The binder covers a mostly helical surface of a bacterial ABM domain-containing protein. Leucines and alanines form a nonpolar patch there, bordered by arginines and small polar residues, with strands off to one side. The structures and binding outcomes described here are all computational predictions, not laboratory measurements.

Target sequence: MSGVTLTGTLTCATTGEAALVRRLLPAHIAASRAEPGCLRFDVTPRACGRVWDVSEEFTCADAFDAHQRRTQASLWGSATAHITRAFTRSEGPAG

Starting minibinder, 84 residues: GKYMELLKSLLGATEDRYIRQLIKQMIDIFEEMQEELGDDEDDDAEIDSMIMQFLMAQQRAYNEMNRRRRRRRRSSSSSLLQQQ

In silico complex, binder last:
């Protein structure tokens, strides 16, 4: 099985952006973890409260693509699209 | 601000049930944030800017969905979409 791993950061420029992320993130995490093929979905705030470490893993590219489509159409995706992301995607065995 | 009023206007004008639910949820969230962040002009302007960004993102997502349906071919575009 060729899994997909995504790691990186979500960086808020303002207190307002951070407040938005804090409000929308729990539902996004729960929905993502419930998706078929989601092996790991961790989005963890750093102590500064404006940066989140992102670590995701999916069983295959199809599962990751489905996740991206749902995310793009979701409240989270629409409301936070402007917030700075720095992600690295890699493929390989899950885990 | 003016984008909050636009958002409320769009709620009444939008027939797609999913989009209406998104708009309603965002109105509730931004009003709640307004209470927490205070009522000064800088906070109002920031919230209004985030509403505008939400609306632009919704328009892009809608256009991409329609583009995909109209083509009827497998997508050949290399998506630059970054996963969150």
């Amino acid at each position: 099985m060729s899994g997909v791993t995504l790691t990186g950061t979500l960086t808020c420029a303002t207190t307002g952006e951070a407040a938005l992320v804090r409000r929308l993130l729990p539902a996004h995490i729960a929905a993502s973890r419930a998706e078929p093929g989601c092996l790991r979905f961790d989005v963890t705030p750093r102590a500064c409260g404006r940066v989140w470490d992102v670590s995701e893993e999916f069983t295959c590219a199809d599962a990751f693509d489905a996740h991206q489509r749902r995310t793009q159409a979701s409240l989270w995706g629409s409301a936070t699209a402007h917030i700075t992301r720095a992600f690295t995607r890699s493929e390989g065995p899950a885990g | 601000g003016k984008y909050m009023e636009l958002l409320k206007s769009l709620l009444g004008a939008t027939e797609d049930r999913y989009i209406r639910q998104l708009i309603k949820q965002m109105i509730d969230i931004f009003e709640e944030m307004q209470e927490e962040l205070g009522d000064d002009e800088d906070d109002d302007a920031e919230i209004d800017s985030m509403i505008m960004q939400f609306l632009m993102a919704q328009q892009r997502a809608y256009n991409e969905m329609n583009r995909r349906r109209r083509r009827r071919r497998r997508s050949s575009s290399s998506s630059l979409l970054q996963q969150q």

The binder's second helix lies across target Leu20, Arg23, Leu24 and Leu75. Its third helix runs from target Thr14 past Ser78, and its tail reaches toward the strands. Every substitution is in the binder, and each mutant is built on and compared with the best design so far.

The first mutant changes glutamine 82 to glutamate and glutamine 84 to glycine, and predicted binding is essentially unchanged. Binder Glu82 gains a salt bridge to target Arg89, while position 84 trades contact with target Trp76 and Phe87 for backbone hydrogen bonds to His28 and His67. Gains and losses may cancel.

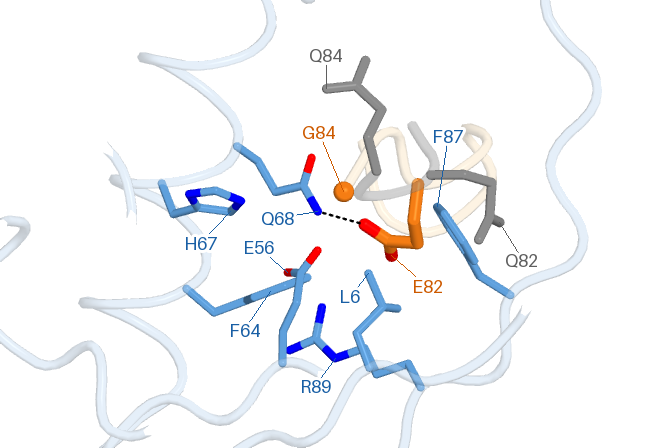
Glutamine 82 to glutamate and glutamine 84 to glycine near target His67, Gln68 and Arg89, with old side chains gray, new ones orange and target residues blue. Only one of the repeated predictions is pictured each time, with dashes for its possible hydrogen bonds; the description keeps to bonds found in a majority of the models.

Pairing glutamate 46 to aspartate with glutamine 84 to glycine leaves predicted binding about the same. The shorter acid keeps the hydrogen bonds to target Thr14 and the Gly16 backbone. Binder Gly84 makes no lasting contact, at little apparent cost.

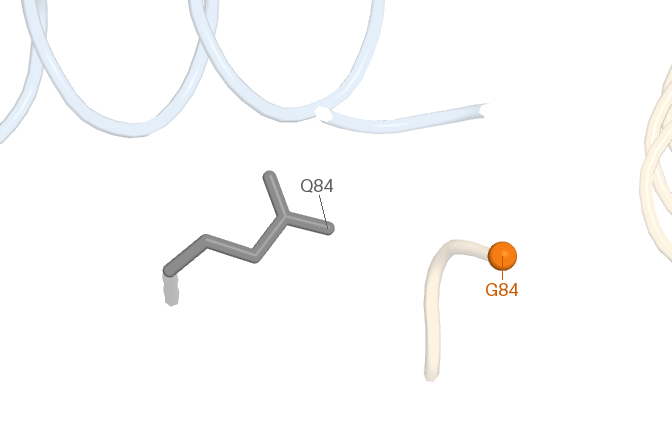
Glutamine 84 to glycine, with the old binder overlaid on the new pose and no target residue close enough to show.

With glutamate 36 to aspartate and phenylalanine 54 to tyrosine, predicted binding holds steady. Both preserve the local chemistry: the acid still pairs with target Arg23, and the ring still rests on target Ser78 and Ala79.

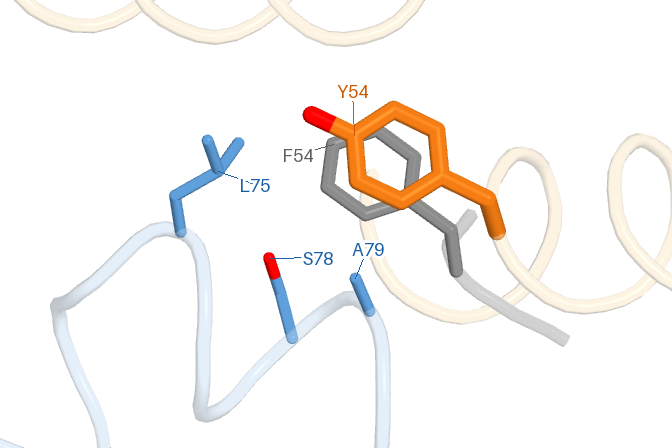
Phenylalanine 54 to tyrosine beside target Leu75, Ser78 and Ala79.

Changing glutamine 83 to tyrosine and glutamine 84 to aspartate makes no clear difference to predicted binding. The tyrosine settles against target Leu6 and Phe64, and the aspartate forms a salt bridge with target Arg85. Losing the old contacts with target Trp76 and Phe87 may offset this.

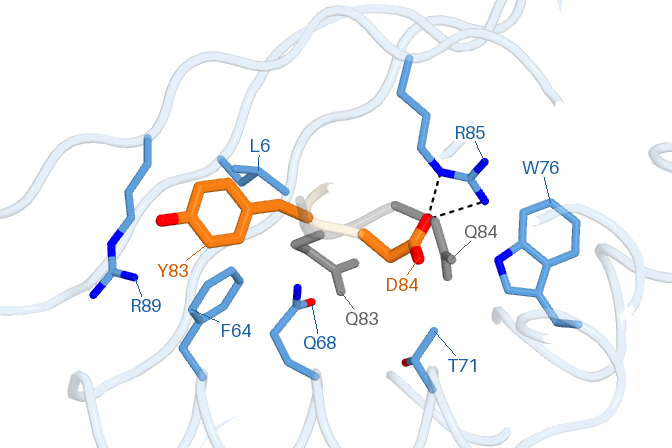
Glutamine 83 to tyrosine and glutamine 84 to aspartate among target Leu6, Phe64, Gln68 and Arg85.

Leucine 22 to lysine with alanine 57 to glycine improves predicted binding. The lysine's long stem keeps the leucine's contact with target Leu75, and the residue adds a hydrogen bond to the target Ala73 backbone. Binder Gly57 now only grazes target Ser78, while binder Gln84 gains contacts with target Leu6, Phe64 and His67. Neither substitution is tested alone, and both are carried forward.

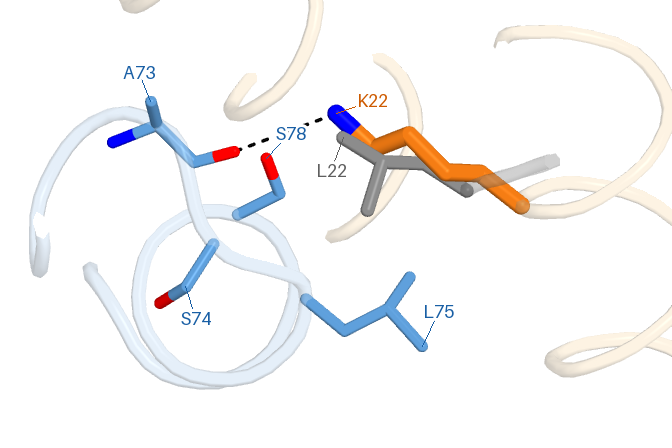
Leucine 22 to lysine beside target Ala73, Ser74 and Leu75.

After alanine 61 to tyrosine and arginine 68 to glutamine, predicted binding is unchanged. The tyrosine reaches target Gln72 and Ala73. The glutamine removes a positive charge near target Arg69 but also loses contact with it, which may balance any relief from repulsion.

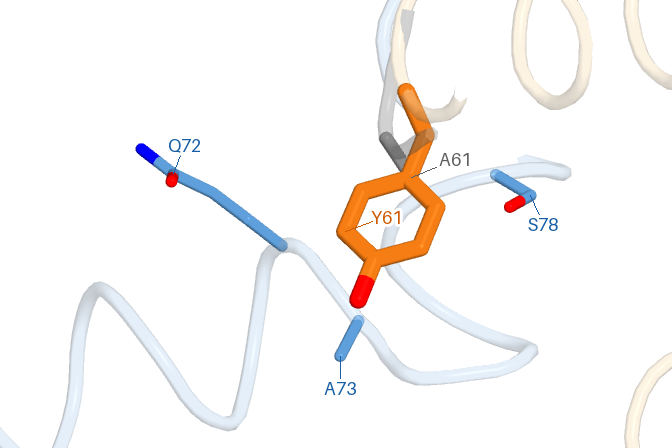
Alanine 61 to tyrosine near target Gln72, Ala73 and Ser78.

Glutamine 53 to methionine plus alanine 61 to leucine leaves predicted binding level. Methionine meets target His82 as glutamine does, and leucine, like alanine, only skims target Gln72 and Ser78. The added nonpolar surface finds no new partner.

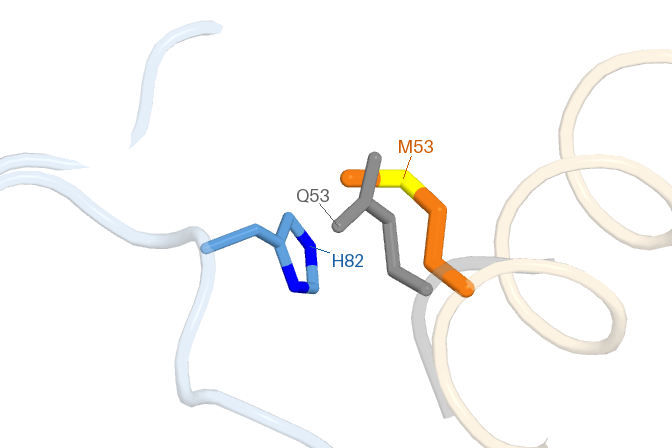
Glutamine 53 to methionine beside target His82.

The next mutant changes glutamate 32 to valine and methionine 50 to leucine, and predicted binding is improved. Valine touches target Arg23 without the former salt bridge, while position 50 stays on target Gly16 and shifts from Leu20 to Glu17. These contacts do not readily explain the gain. Both substitutions join the best design so far.

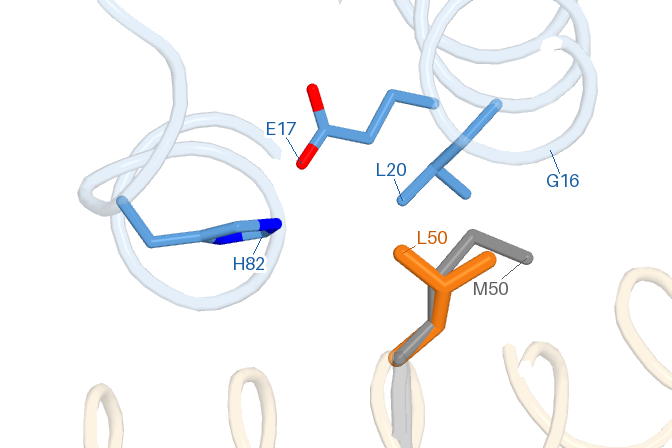
Methionine 50 to leucine near target Gly16, Glu17 and Leu20.

Lysine 22 to asparagine and leucine 37 to isoleucine together leave predicted binding unchanged. Asparagine retains contact with target Leu75 but loses the bond to Ala73, suggesting that this bond is dispensable. Position 37 remains at the fringe, near target Gly16.

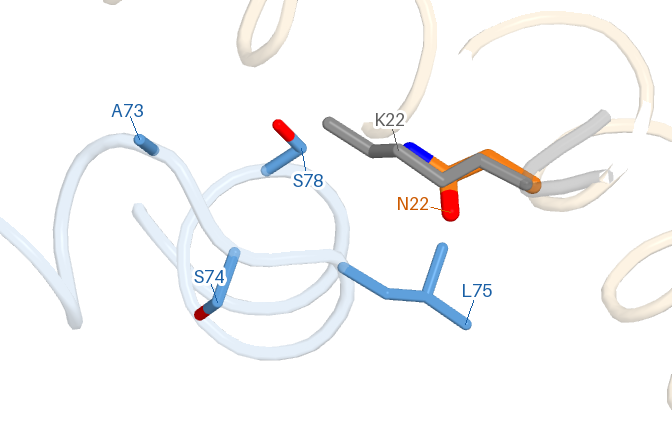
Lysine 22 to asparagine beside target Ala73, Ser74 and Leu75.

With alanine 61 to isoleucine and glutamate 64 to aspartate, predicted binding stays much the same. Isoleucine picks up target Ala73, and the shorter acid loses a glancing contact with target Gln72. Extra bulk at position 61 again seems to offer little.

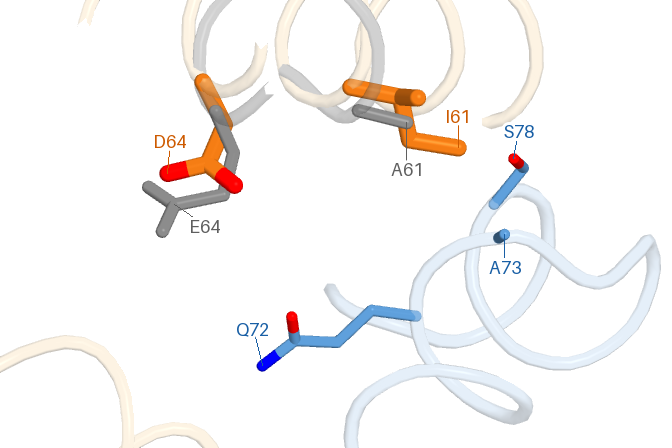
Alanine 61 to isoleucine and glutamate 64 to aspartate near target Gln72 and Ala73.

Combining glutamate 46 to histidine with glutamine 58 to tyrosine greatly reduces predicted binding. The mutant cannot be placed reliably, so its contacts are unknown. Both original residues make hydrogen bonds, the glutamate to target Thr14 and Gly16 and the glutamine to target Ser78, and rings may fit poorly at either site.

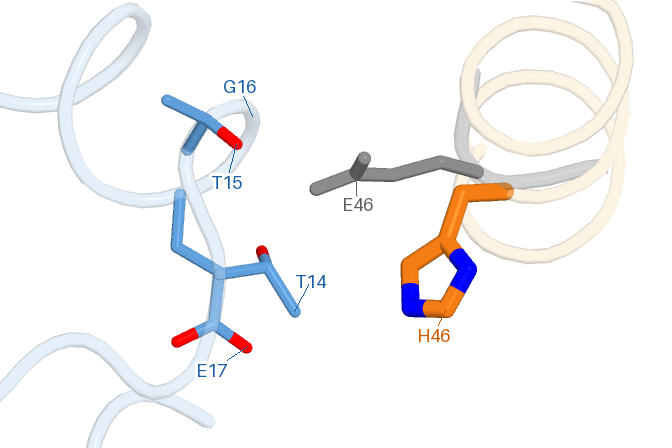
Glutamate 46 to histidine, overlaid on the earlier pose near target Thr14 and Gly16.

For methionine 33 to glutamine with glutamate 46 to glutamine, predicted binding is sharply reduced, and the pose is uncertain. The methionine normally covers target Ala19, Leu20 and Arg23, where a polar amide may be a poor replacement. The glutamate meets the start of a target helix, where exposed backbone NH groups generally favor a negative charge. Either loss could be responsible.

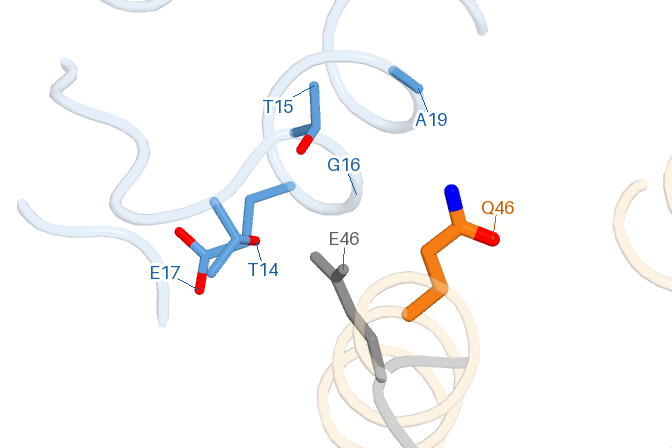
Glutamate 46 to glutamine, overlaid on the earlier pose near target Thr14, Gly16 and Ala19.

Phenylalanine 30 to proline with glutamate 46 to aspartate strongly reduces predicted binding, leaving no dependable pose. The phenylalanine only brushes target Leu20, but proline disrupts helical hydrogen bonding. Since an earlier mutant tolerates binder Asp46, distortion of the second helix is the likelier cause.

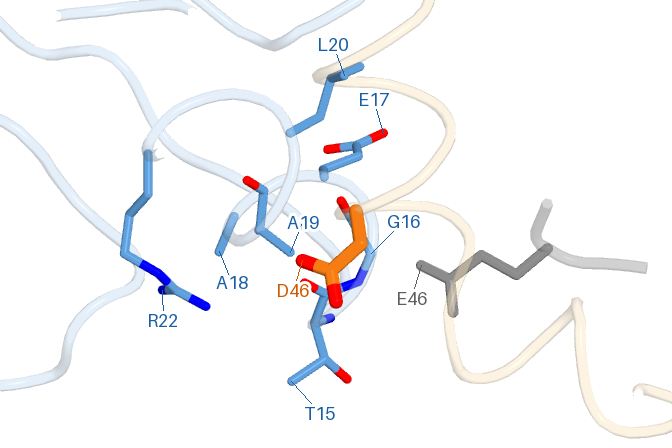
Glutamate 46 to aspartate, overlaid on the earlier pose near target Thr15, Gly16 and Glu17.

With valine 32 to aspartate and glutamine 83 to leucine, predicted binding is greatly improved. Aspartate restores a salt bridge to target Arg23, and leucine nestles against target Thr71, Gln72, Gly77 and Ala81, where glutamine has no stable hold. Binder Glu36 also gains a salt bridge to target Arg22. Charge pairing and a better anchored tail may both contribute, and this becomes the best design so far.

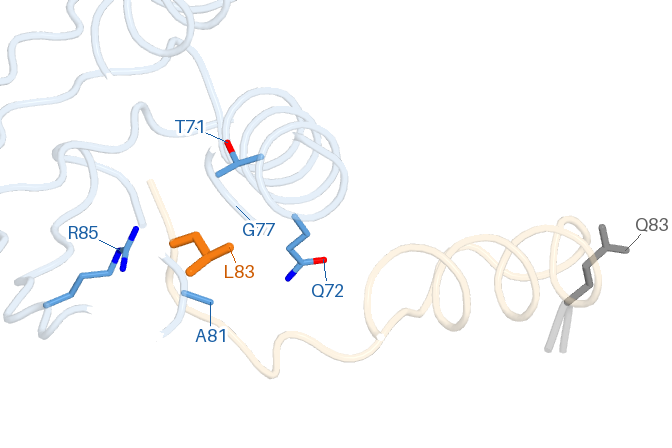
Glutamine 83 to leucine among target Thr71, Gln72, Gly77 and Ala81, with the old binder overlaid on the new pose.

Changing lysine 22 to leucine and glutamine 58 to aspartate reduces predicted binding. The contact with target Leu75 and the hydrogen bond to target Ser78 both persist, but binder Met26 and Leu37 lose touch with target Leu24 and Gly16, respectively. The helices may sit less snugly, or the new charge may be costly to bury.

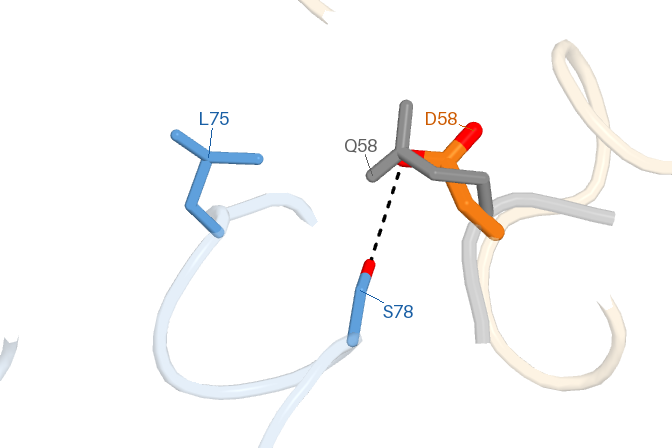
Glutamine 58 to aspartate beside target Leu75 and Ser78.

When glutamate 46 to aspartate accompanies glutamine 59 to arginine, predicted binding is reduced. Aspartate keeps the bonds to target Thr14 and Gly16, and position 59 has no stable contact before or after. Binder Leu37 slips off target Gly16 while other contacts form, so the cause is unclear.

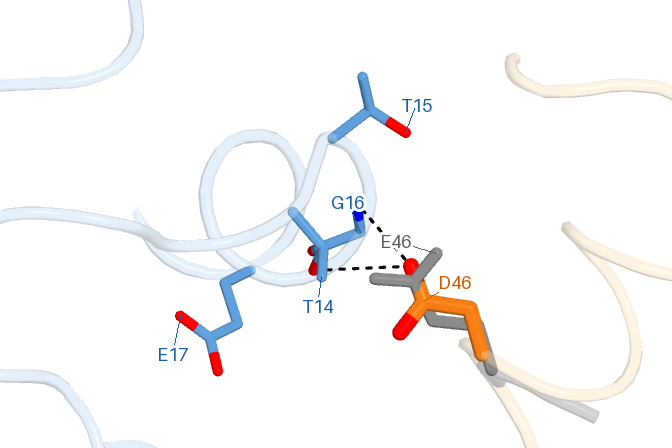
Glutamate 46 to aspartate beside target Thr14 and Gly16.

Lysine 22 to tyrosine plus glutamine 53 to leucine reduces predicted binding. The new residues still meet target Leu75 and His82, respectively, though binder Leu37 again loses target Gly16. The contacts offer little further explanation.

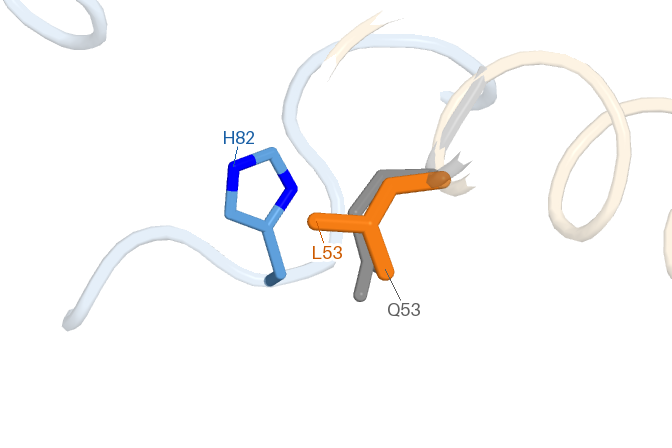
Glutamine 53 to leucine beside target His82.

With glutamine 53 to histidine and glutamine 82 to glutamate, predicted binding is unchanged. Histidine maintains the contact with target His82, and position 82 stays only loosely near target Gln68, Arg85 and Phe87. The salt bridge to target Arg89 seen in the first mutant does not recur.

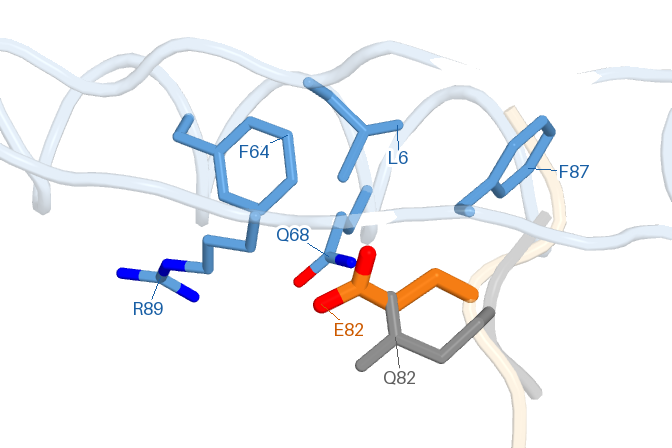
Glutamine 82 to glutamate near target Gln68, Phe87 and Arg89.

The best design overall carries leucine 22 to lysine, glutamate 32 to aspartate (by way of valine), methionine 50 to leucine, alanine 57 to glycine and glutamine 83 to leucine. Its interface is modelled with confidence, and its predicted binding is greatly improved over the start.

Final sequence: GKYMELLKSLLGATEDRYIRQKIKQMIDIFEDMQEELGDDEDDDAEIDSLIMQFLMGQQRAYNEMNRRRRRRRRSSSSSLLQLQ

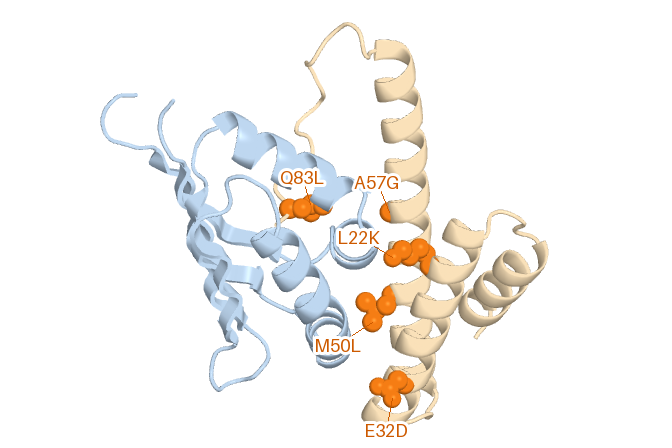
The final complex, with the target pale blue, the binder pale orange and side chains that differ from the start as orange spheres.

Against this target, the predictions favor a nonpolar core of binder Met26, Ile29, Phe30, Met33 and Phe54 over target Leu20, Leu24, Leu75 and Ala79, with binder Leu37 and Leu50 beside target Gly16. Around it they favor acids at binder positions 32 and 36 facing the target's Arg22 and Arg23 patch, glutamate at 46 bonding to target Thr14 and Gly16, and glutamine at 58 bonding to target Ser78. Lysine at 22, glycine at 57 and a leucine at 83 that tucks the tail against the target are also favored, although each arrives as part of a pair.

The predictions argue against proline in the second helix, and against the pairs that remove the acid at 46 while altering binder Met33 or Gln58. More hydrophobic residues at 22 or 53, added bulk at 61 and new salt bridges from the tail bring no predicted gain in the combinations tried.